Mutating a nanobody against a bacterial nucleotidyltransferase domain protein

The target is a bacterial polymerase beta nucleotidyltransferase domain-containing protein.

Target sequence: MTSTIPTQAPQRFGLPEAAIGAIQLVMAAHPEVERAILYGSRAIGRQRPASDIDLTLIGAAITPGTMARIEAELDDLLLPWMIDLSRLADLSHPPLREHIERVGVVLYGREPSPAGTP

Starting nanobody, numbered sequentially along the chain: QVQLQESGGGLVQAGGSLRLSCAASGRTSDIEVFGWFRQAPGTEREFVAAINWGDGSAYYADSVKGRFTISIDKAKNTVYLQMNSLKPEDTAVYYCAALEMITRGYHSLYWGQGTQVTVSS

The two are predicted to dock like this:
């Protein structure tokens, strides 16, 4: 008998799809967020089970209030992983910016609004 | 392209139960995630629950965990929220949300019109 052990399909970024979906919905509910970029070990497939979820947000309309609300909503999910949340525009560390540009994966992206949509 | 219609709201006493439904119609084949949000008067809309369309796995806000259950009926393109042990603080308009995958990291969010849930003490 060469395979009697149940197998599980590989998880994206080492995360359950339900966790990914919940994060995506939280981001989507904030119109100021244009994109959420996953970076770090989970983006390159080198994560440990307990690795943080490293996320940075893109959106010209994101305010400190937006960030605080999103952090509170993410905390309320009680995910077993720490979420390291930032706004890309606030990141000044060149090696980090280069890493994000090189390996970042769009976890959530708002569909570009059609021109002239009220 | 996607329309969401909630139903099942109403008035219930504390400790009671309600089941909300959200029927999706239109071009629904690329919906990856359904969810529920709620908004009480004078507050911001808050996340309640999400379910992955593909594998049925779910996540809940801490305030409802253990009391609410989100589920899907793929044949009817319908998502449910079973709400048990209701408390007055659960009083809100409940909104269904659906997240469509467009292409390579782009998504569209759709909202329903909302259904009122009122929990009396």
């Amino acid at each position: 008998m060469t395979s009697t052990i149940p197998t599980q399909a590989p998880q994206r970024f080492g995360l359950p799809e339900a966790a990914i979906g919940a994060i995506q919905l939280v981001m989507a509910a904030h119109p100021e967020v244009e994109r959420a970029i996953l970076y770090g070990s989970r983006a390159i497939g080198r994560q440990r089970p307990a690795s943080d979820i490293d996320l940075t947000l893109i959106g010209a309309a994101i305010t400190p209030g937006t960030m605080a609300r999103i952090e509170a909503e993410l905390d309320d999910l009680l995910l077993p992983w720490m979420i390291d949340l930032s706004r890309l525009a606030d990141l000044s560390h060149p090696p980090l910016r280069e890493h994000i540009e090189r390996v970042g994966v769009v976890l959530y992206g708002r569909e570009p609004s059609p021109a002239g949509t009220p | 392209q996607v329309q969401l219609q909630e139903s099942g709201g109403g008035l219930v006493q504390a400790g009671g139960s309600l089941r909300l439904s959200c029927a999706a119609s239109g071009r629904t084949s690329d919906i990856e995630v359904f969810g529920w949000f709620r908004q009480a008067p004078g507050t911001e809309r808050e996340f309640v629950a999400a379910i992955n369309w593909g594998d049925g796995s779910a996540y809940y806000a801490d305030s409802v965990k253990g009391r609410f259950t989100i589920s899907i009926d793929k044949a009817k393109n319908t998502v449910y929220l079973q709400m048990n042990s209701l408390k007055p603080e659960d009083t809100a308009v409940y909104y269904c949300a659906a997240l469509e995958m467009i292409t390579r990291g782009y998504h569209s969010l759709y909202w329903g019109q909302g259904t009122q849930v009122t929990v009396s003490s």

All structures and binding outcomes here come from computation, and none is measured.

Q: The starting design is the first reference. Its CDR2 Ser57 hydrogen-bonds to the backbone of target Ala18, while CDR3 Leu99 and Leu109 rest on target Gln24 and Ala28. What follows from Ser57 to His, Leu99 to Thr and Leu109 to Arg?

A: The variant is predicted to bind far worse, and no reliable complex emerges. Putting polar side chains in place of both leucines probably weakens the nonpolar cover over this target helix, though the mutations cannot be judged separately.

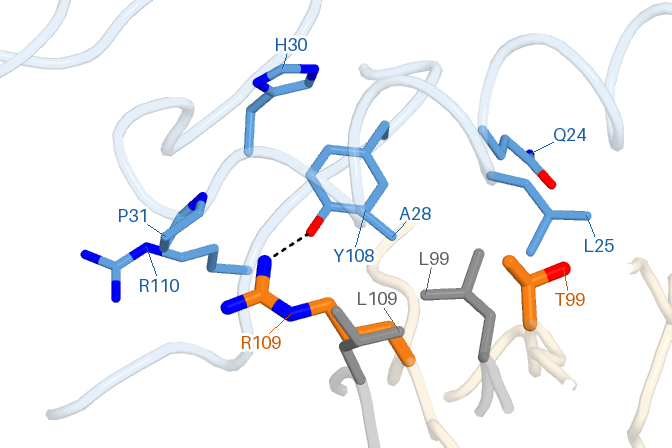
Leu109 to Arg and Leu99 to Thr near target Gln24, Leu25 and Ala28, with old side chains gray, new ones orange and target residues blue. Dashes in these pictures mark polar contacts in a single prediction; a bond that most other predictions lack is treated as absent in the text.

Q: Binder Leu99 touches target Gln24. Tyr106, also in CDR3, hydrogen-bonds to target Arg35 and lies against it and Pro112. How do Leu99 to Phe and Tyr106 to Phe fare?

A: The calculation strongly disfavors the pair and cannot place the binder with confidence. A rigid ring may fit poorly at 99, but the lost hydroxyl at 106 is also a candidate.

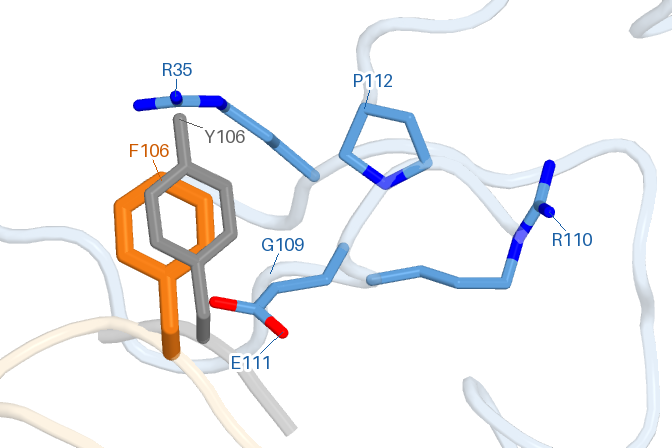
Tyr106 to Phe beside target Arg35, Gly109 and Pro112.

Q: CDR3 Ser108 donates a hydrogen bond to target Glu111. What does Ser108 to Gly do?

A: Predicted affinity is about the same, and the reference stays. Glycine only grazes Glu111, so the hydrogen bond appears to contribute little.

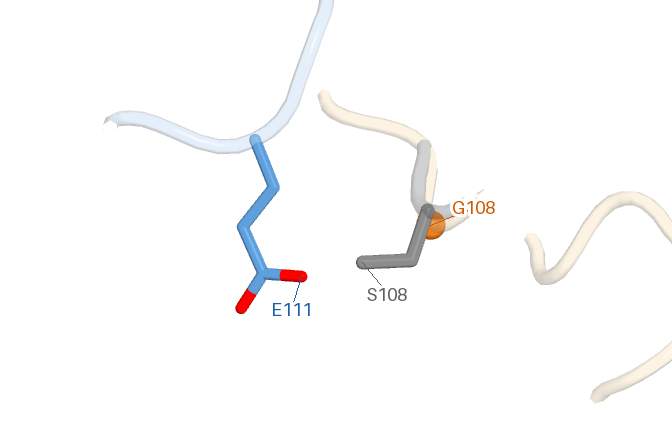
Ser108 to Gly next to target Glu111.

Q: Binder Tyr106 contacts target Arg35 and Pro112, and binder Leu109 meets target Ala28. What about Tyr106 to Phe with Leu109 to Phe?

A: This variant is predicted to bind better and becomes the reference. Phe106 gives up Arg35 and settles against target Gly109. Phe109 spreads over target Leu25, Ala28 and Ala29, and binder Leu99 gains contact with target Tyr108. Alanines leave a shallow nonpolar surface that suits a flat ring, which may explain the gain, although neither mutation is tested alone.

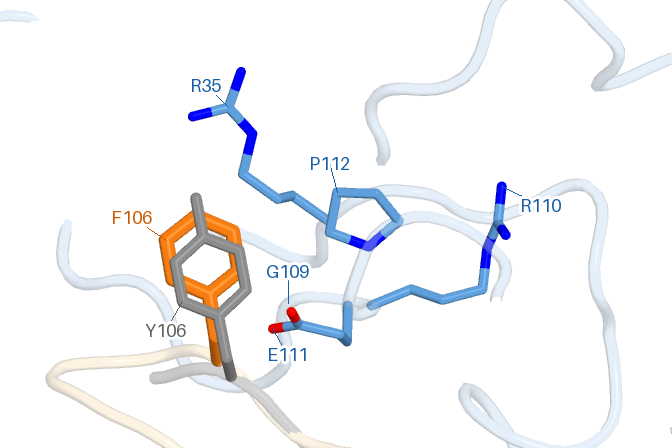
Tyr106 to Phe among target Arg35, Gly109 and Pro112.

Q: Gly35, in the binder's CDR1, makes only glancing contact with target Leu25. What is the effect of Gly35 to Pro?

A: The predicted effect is strongly negative, with no dependable pose. Proline restricts the backbone and removes its amide hydrogen, so it may distort the binder or crowd Leu25.

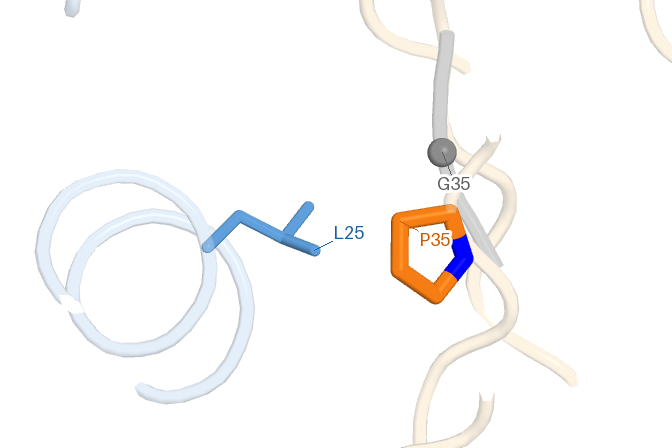
Gly35 to Pro near target Leu25.

Q: The hydroxyl of binder Ser57 bonds to the backbone of target Ala18. How does Ser57 to Asp compare?

A: Predicted affinity is much lower. Asp57 still touches Ala18, but the hydrogen bond is gone. That loss, or a negative charge near target Glu17, may be costly in this particular background.

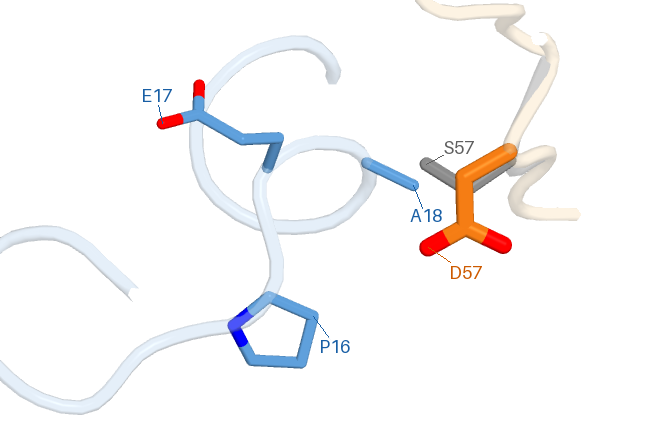
Ser57 to Asp beside target Pro16, Glu17 and Ala18.

Q: CDR2 Asp55 skims target Glu17, binder Phe106 lies on target Gly109, and binder Phe109 covers target Leu25, Ala28 and Ala29. What comes of Asp55 to Ala, Phe106 to Glu and Phe109 to Trp?

A: The set is heavily disfavored by the calculation, which finds no convincing arrangement. Glutamate trades a packing ring for a charge, and tryptophan may be too large for the alanine patch. Any of the mutations could be responsible.

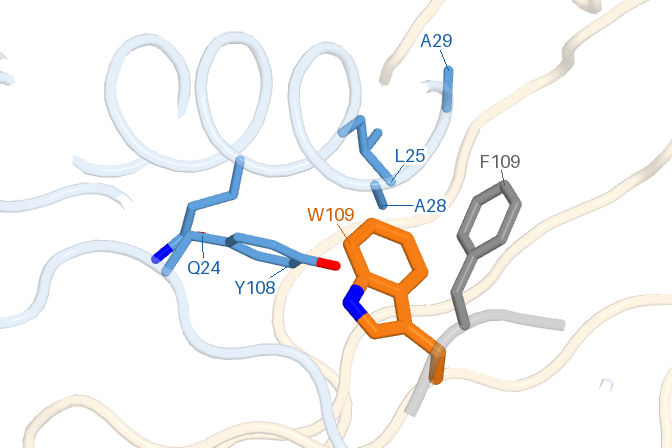
Phe109 to Trp over target Leu25, Ala28 and Ala29.

Q: In the current reference, binder Ser108 hardly reaches target Glu111. What happens with Ser108 to Arg?

A: Predicted binding is essentially unchanged, so the reference is retained. Arg108 does form a salt bridge with Glu111. An exposed ion pair competes with water and restrains a flexible side chain, which may cancel its benefit.

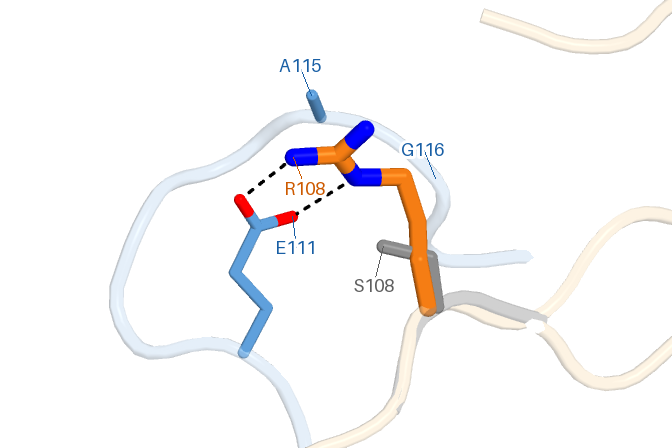
Ser108 to Arg near target Glu111, Ala115 and Gly116.

Q: Binder Gly35 and Ser108 lightly brush target Leu25 and Glu111, respectively. How does Gly35 to Ser with Ser108 to Gly turn out?

A: It is predicted to bind much worse, and its placement is uncertain. Gly108 was neutral in the starting design, so suspicion falls on Ser35. Even a small side chain there may disturb the fit around Leu25.

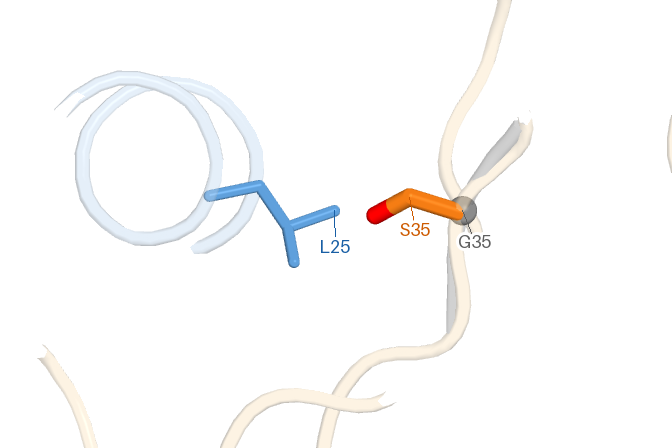
Gly35 to Ser near target Leu25, with the variant laid onto the reference pose.

Q: Binder Ser108 sits at the edge of target Glu111, and binder Phe109 spans target Leu25, Ala28 and Ala29. What do Ser108 to Phe and Phe109 to Tyr yield?

A: Predicted affinity falls sharply. Phe108 lies along target Glu111, Ser113 and Pro114, while Tyr109 keeps only Ala28. Binder Leu99 shifts from target Tyr108 to Leu25, and binder His107 loses a side-chain hydrogen bond to the backbone of target Gly109. Binder Ile102 and Phe106 gain contact with target Glu111 and Val106. The added bulk or hydroxyl may unsettle CDR3 more than the new contacts repay.

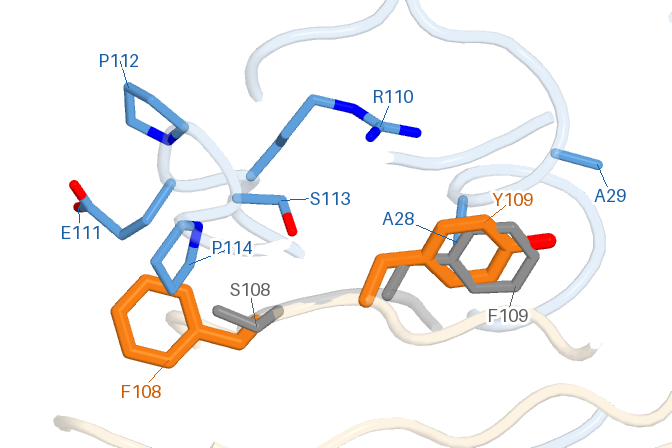
Phe109 to Tyr and Ser108 to Phe near target Ala28, Ala29, Glu111 and Pro114.

Q: Binder Leu99 nestles against target Gln24 and Tyr108, while binder Asp55 and CDR3 Ile102 just graze target Glu17 and Glu111. What is predicted for Asp55 to Gly, Leu99 to Lys and Ile102 to Ser?

A: The effect on predicted binding is very negative, and no trustworthy complex forms. Leu99 has the most contact to lose, and partly burying lysine's charge would be expensive, but its role is not isolated.

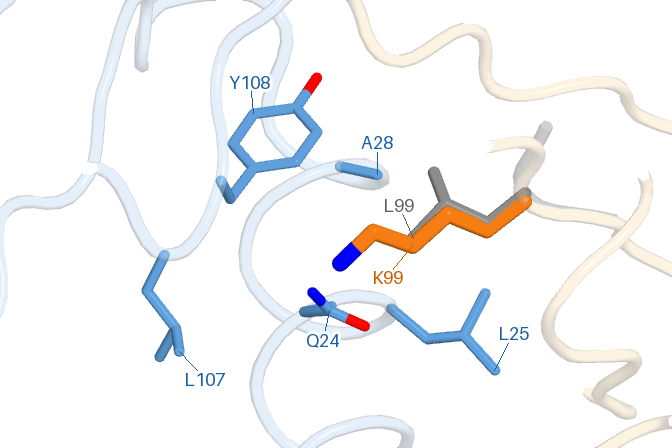
Leu99 to Lys near target Gln24, Leu25 and Tyr108, with the variant laid onto the reference pose.

Q: CDR3 His107 leans on target Tyr108 and pairs its backbone with target Gly109 and Glu111. Its side chain also bonds to the Gly109 backbone. What does His107 to Tyr bring?

A: The calculation favors it, and it becomes the reference. Tyr107 loses the side-chain bond to Gly109 but keeps the backbone pairing and the Tyr108 contact, and now both touches and hydrogen-bonds to target Gln24. Binder Leu99 moves from target Tyr108 to Leu25, while binder Ile102 and Phe106 meet target Glu111 and Val106. The longer side chain probably helps by bridging the target's strand and helix.

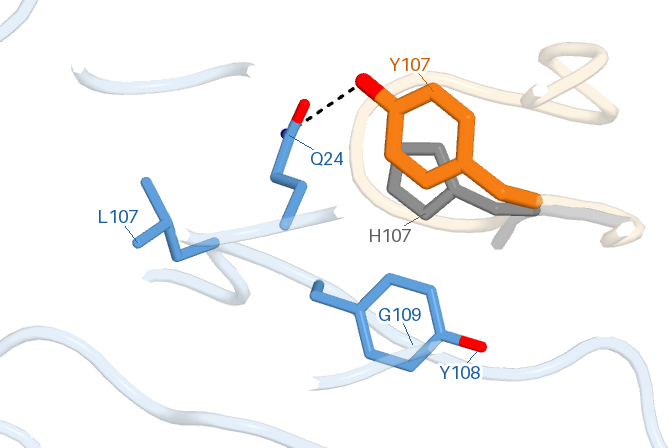
His107 to Tyr beside target Gln24, Tyr108 and Gly109.

Q: Binder Leu99 now rests on target Gln24 and Leu25, and binder Ser108 hydrogen-bonds to target Glu111. How do Leu99 to Pro and Ser108 to Leu perform?

A: The variant is predicted to bind far worse, with no well-defined pose. Proline may bend the base of CDR3 and withdraw packing from the helix. Position 108 has accepted both glycine and arginine, making 99 the likelier cause, though leucine beside a glutamate could contribute.

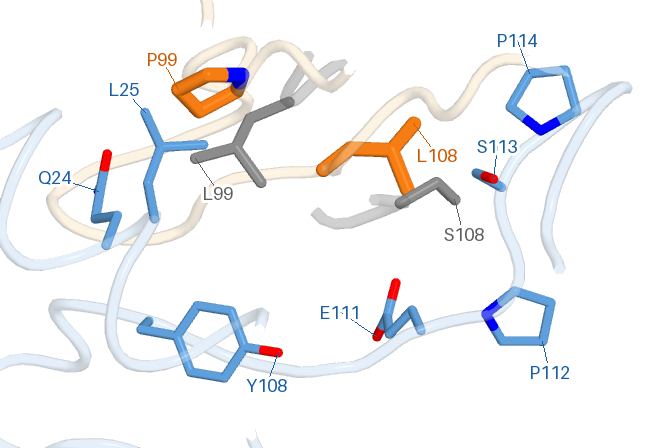
Leu99 to Pro and Ser108 to Leu near target Gln24, Leu25 and Glu111.

Q: CDR2 Tyr59 touches target Ala18, Ala22, Leu77 and Leu79 and bonds to the Leu77 backbone. CDR3 Arg104 lies close to target Arg12, and binder Phe106 contacts target Arg35, Val106 and Gly109. What results from Tyr59 to Leu, Arg104 to Glu and Phe106 to Tyr?

A: Predicted affinity is higher, and the reference takes all three mutations. Leu59 loses the hydrogen bond but keeps the nonpolar contacts and adds target Ala19. Glu104 scarcely meets Arg12, yet removes a pairing of like charges. Tyr106 keeps the same neighbors, and framework Asp62 gains a backbone hydrogen bond with target Asp76. A better hydrophobic fit and reduced repulsion are both plausible, and the credit cannot be divided.

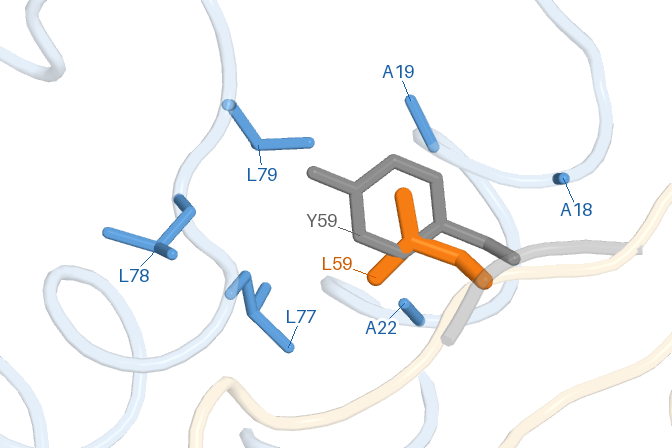
Tyr59 to Leu among target Ala18, Ala19, Ala22, Leu77 and Leu79.

Q: Binder Gly35 is just within reach of target Leu25, and binder Ser57 bonds to the backbone of target Ala18. Binder Tyr107 engages target Gln24 and Tyr108 and pairs with the backbone of target Gly109 and Glu111. What about Gly35 to Val, Ser57 to Thr and Tyr107 to Met?

A: The calculation disfavors this variant, and the binder shifts on the target. Met107 keeps Tyr108 and the backbone pairing but loses Gln24. Thr57 leaves Ala18 for Leu25, and Val35 brushes target Ala28. Binder Val33, Phe37 and Glu44 lose target Gly21, Leu25 and Arg69, respectively, as new contacts form toward target Ala29 and Pro31. Bulk at 35 may displace the helix, and losing the Gln24 bond may add to the cost.

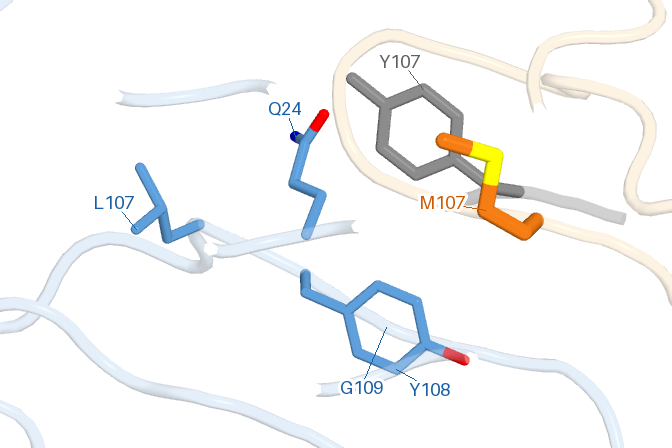
Tyr107 to Met beside target Gln24, Tyr108 and Gly109.

Q: Binder Ser57 bonds to the backbone of target Ala18, binder Ser108 bonds to target Glu111, and binder Phe109 covers target Ala28 and Ala29. What follows from Ser57 to Asp, Ser108 to Thr and Phe109 to Leu?

A: The predicted effect is neutral, and the reference stands. Asp57 touches Ala18 without the hydrogen bond, Thr108 preserves the bond to Glu111, and Leu109 retains only Ala28. The contacts do not explain why Asp57 is tolerated here after its earlier penalty. Gains elsewhere may make the interface less dependent on Ser57 and Phe109.

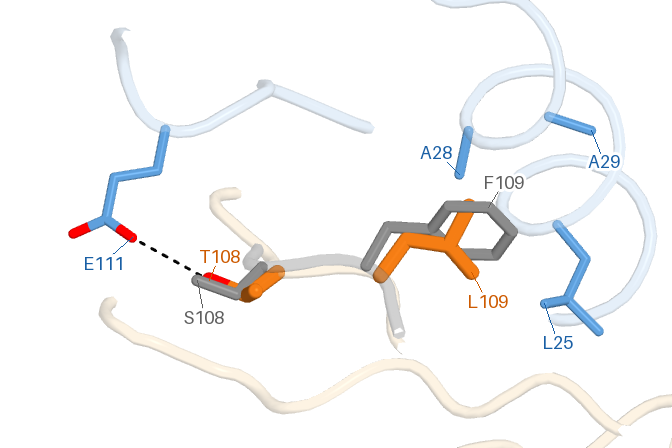
Phe109 to Leu and Ser108 to Thr near target Ala28, Ala29 and Glu111.

The best design overall differs from the start by Tyr59 to Leu, Arg104 to Glu, His107 to Tyr and Leu109 to Phe. It is predicted to bind far better, with a confidently modelled interface.

Final sequence: QVQLQESGGGLVQAGGSLRLSCAASGRTSDIEVFGWFRQAPGTEREFVAAINWGDGSALYADSVKGRFTISIDKAKNTVYLQMNSLKPEDTAVYYCAALEMITEGYYSFYWGQGTQVTVSS

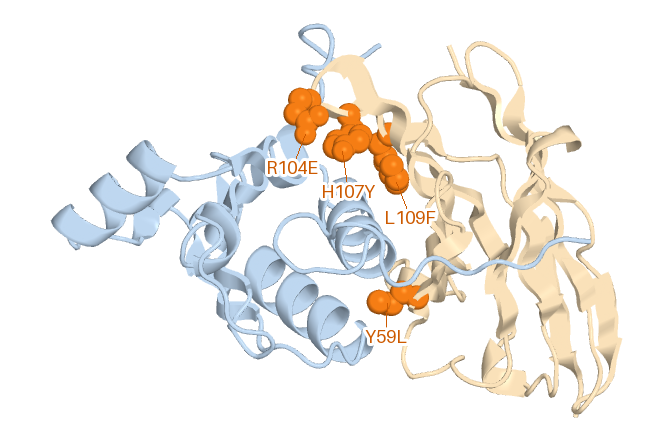
The whole final complex, with the target pale blue, the binder pale orange and side chains that differ from the start as orange spheres.

The predictions favor nonpolar cover over the target helix running from Ala18 to Ala29. Binder Val33, Phe37, Phe47, Ala50 and Trp111 supply much of it, though none is varied here. Leucine suits binder position 59, among the target's alanines and Leu77 and Leu79. Leucine is also preferred at 99, where every replacement comes in a much poorer variant, always with other mutations. Position 109 takes phenylalanine or leucine, while variants with arginine, tyrosine or tryptophan there fare badly.

CDR3 also pairs its backbone with target Gly109 and Glu111. Here the predictions favor an aromatic ring at binder position 106 and, most clearly, tyrosine at 107 to reach target Gln24. Position 108 accepts glycine, serine, threonine or arginine, with no predicted reward for a salt bridge, but large hydrophobic residues there appear only in disfavored variants.

Glycine at binder position 35 and serine at 57 are the safest choices, although the need for serine depends on context. The predictions argue against proline at 35 or 99, polar or charged replacements for the hydrophobic residues covering the helix and, more tentatively, a positive charge at 104 facing target Arg12.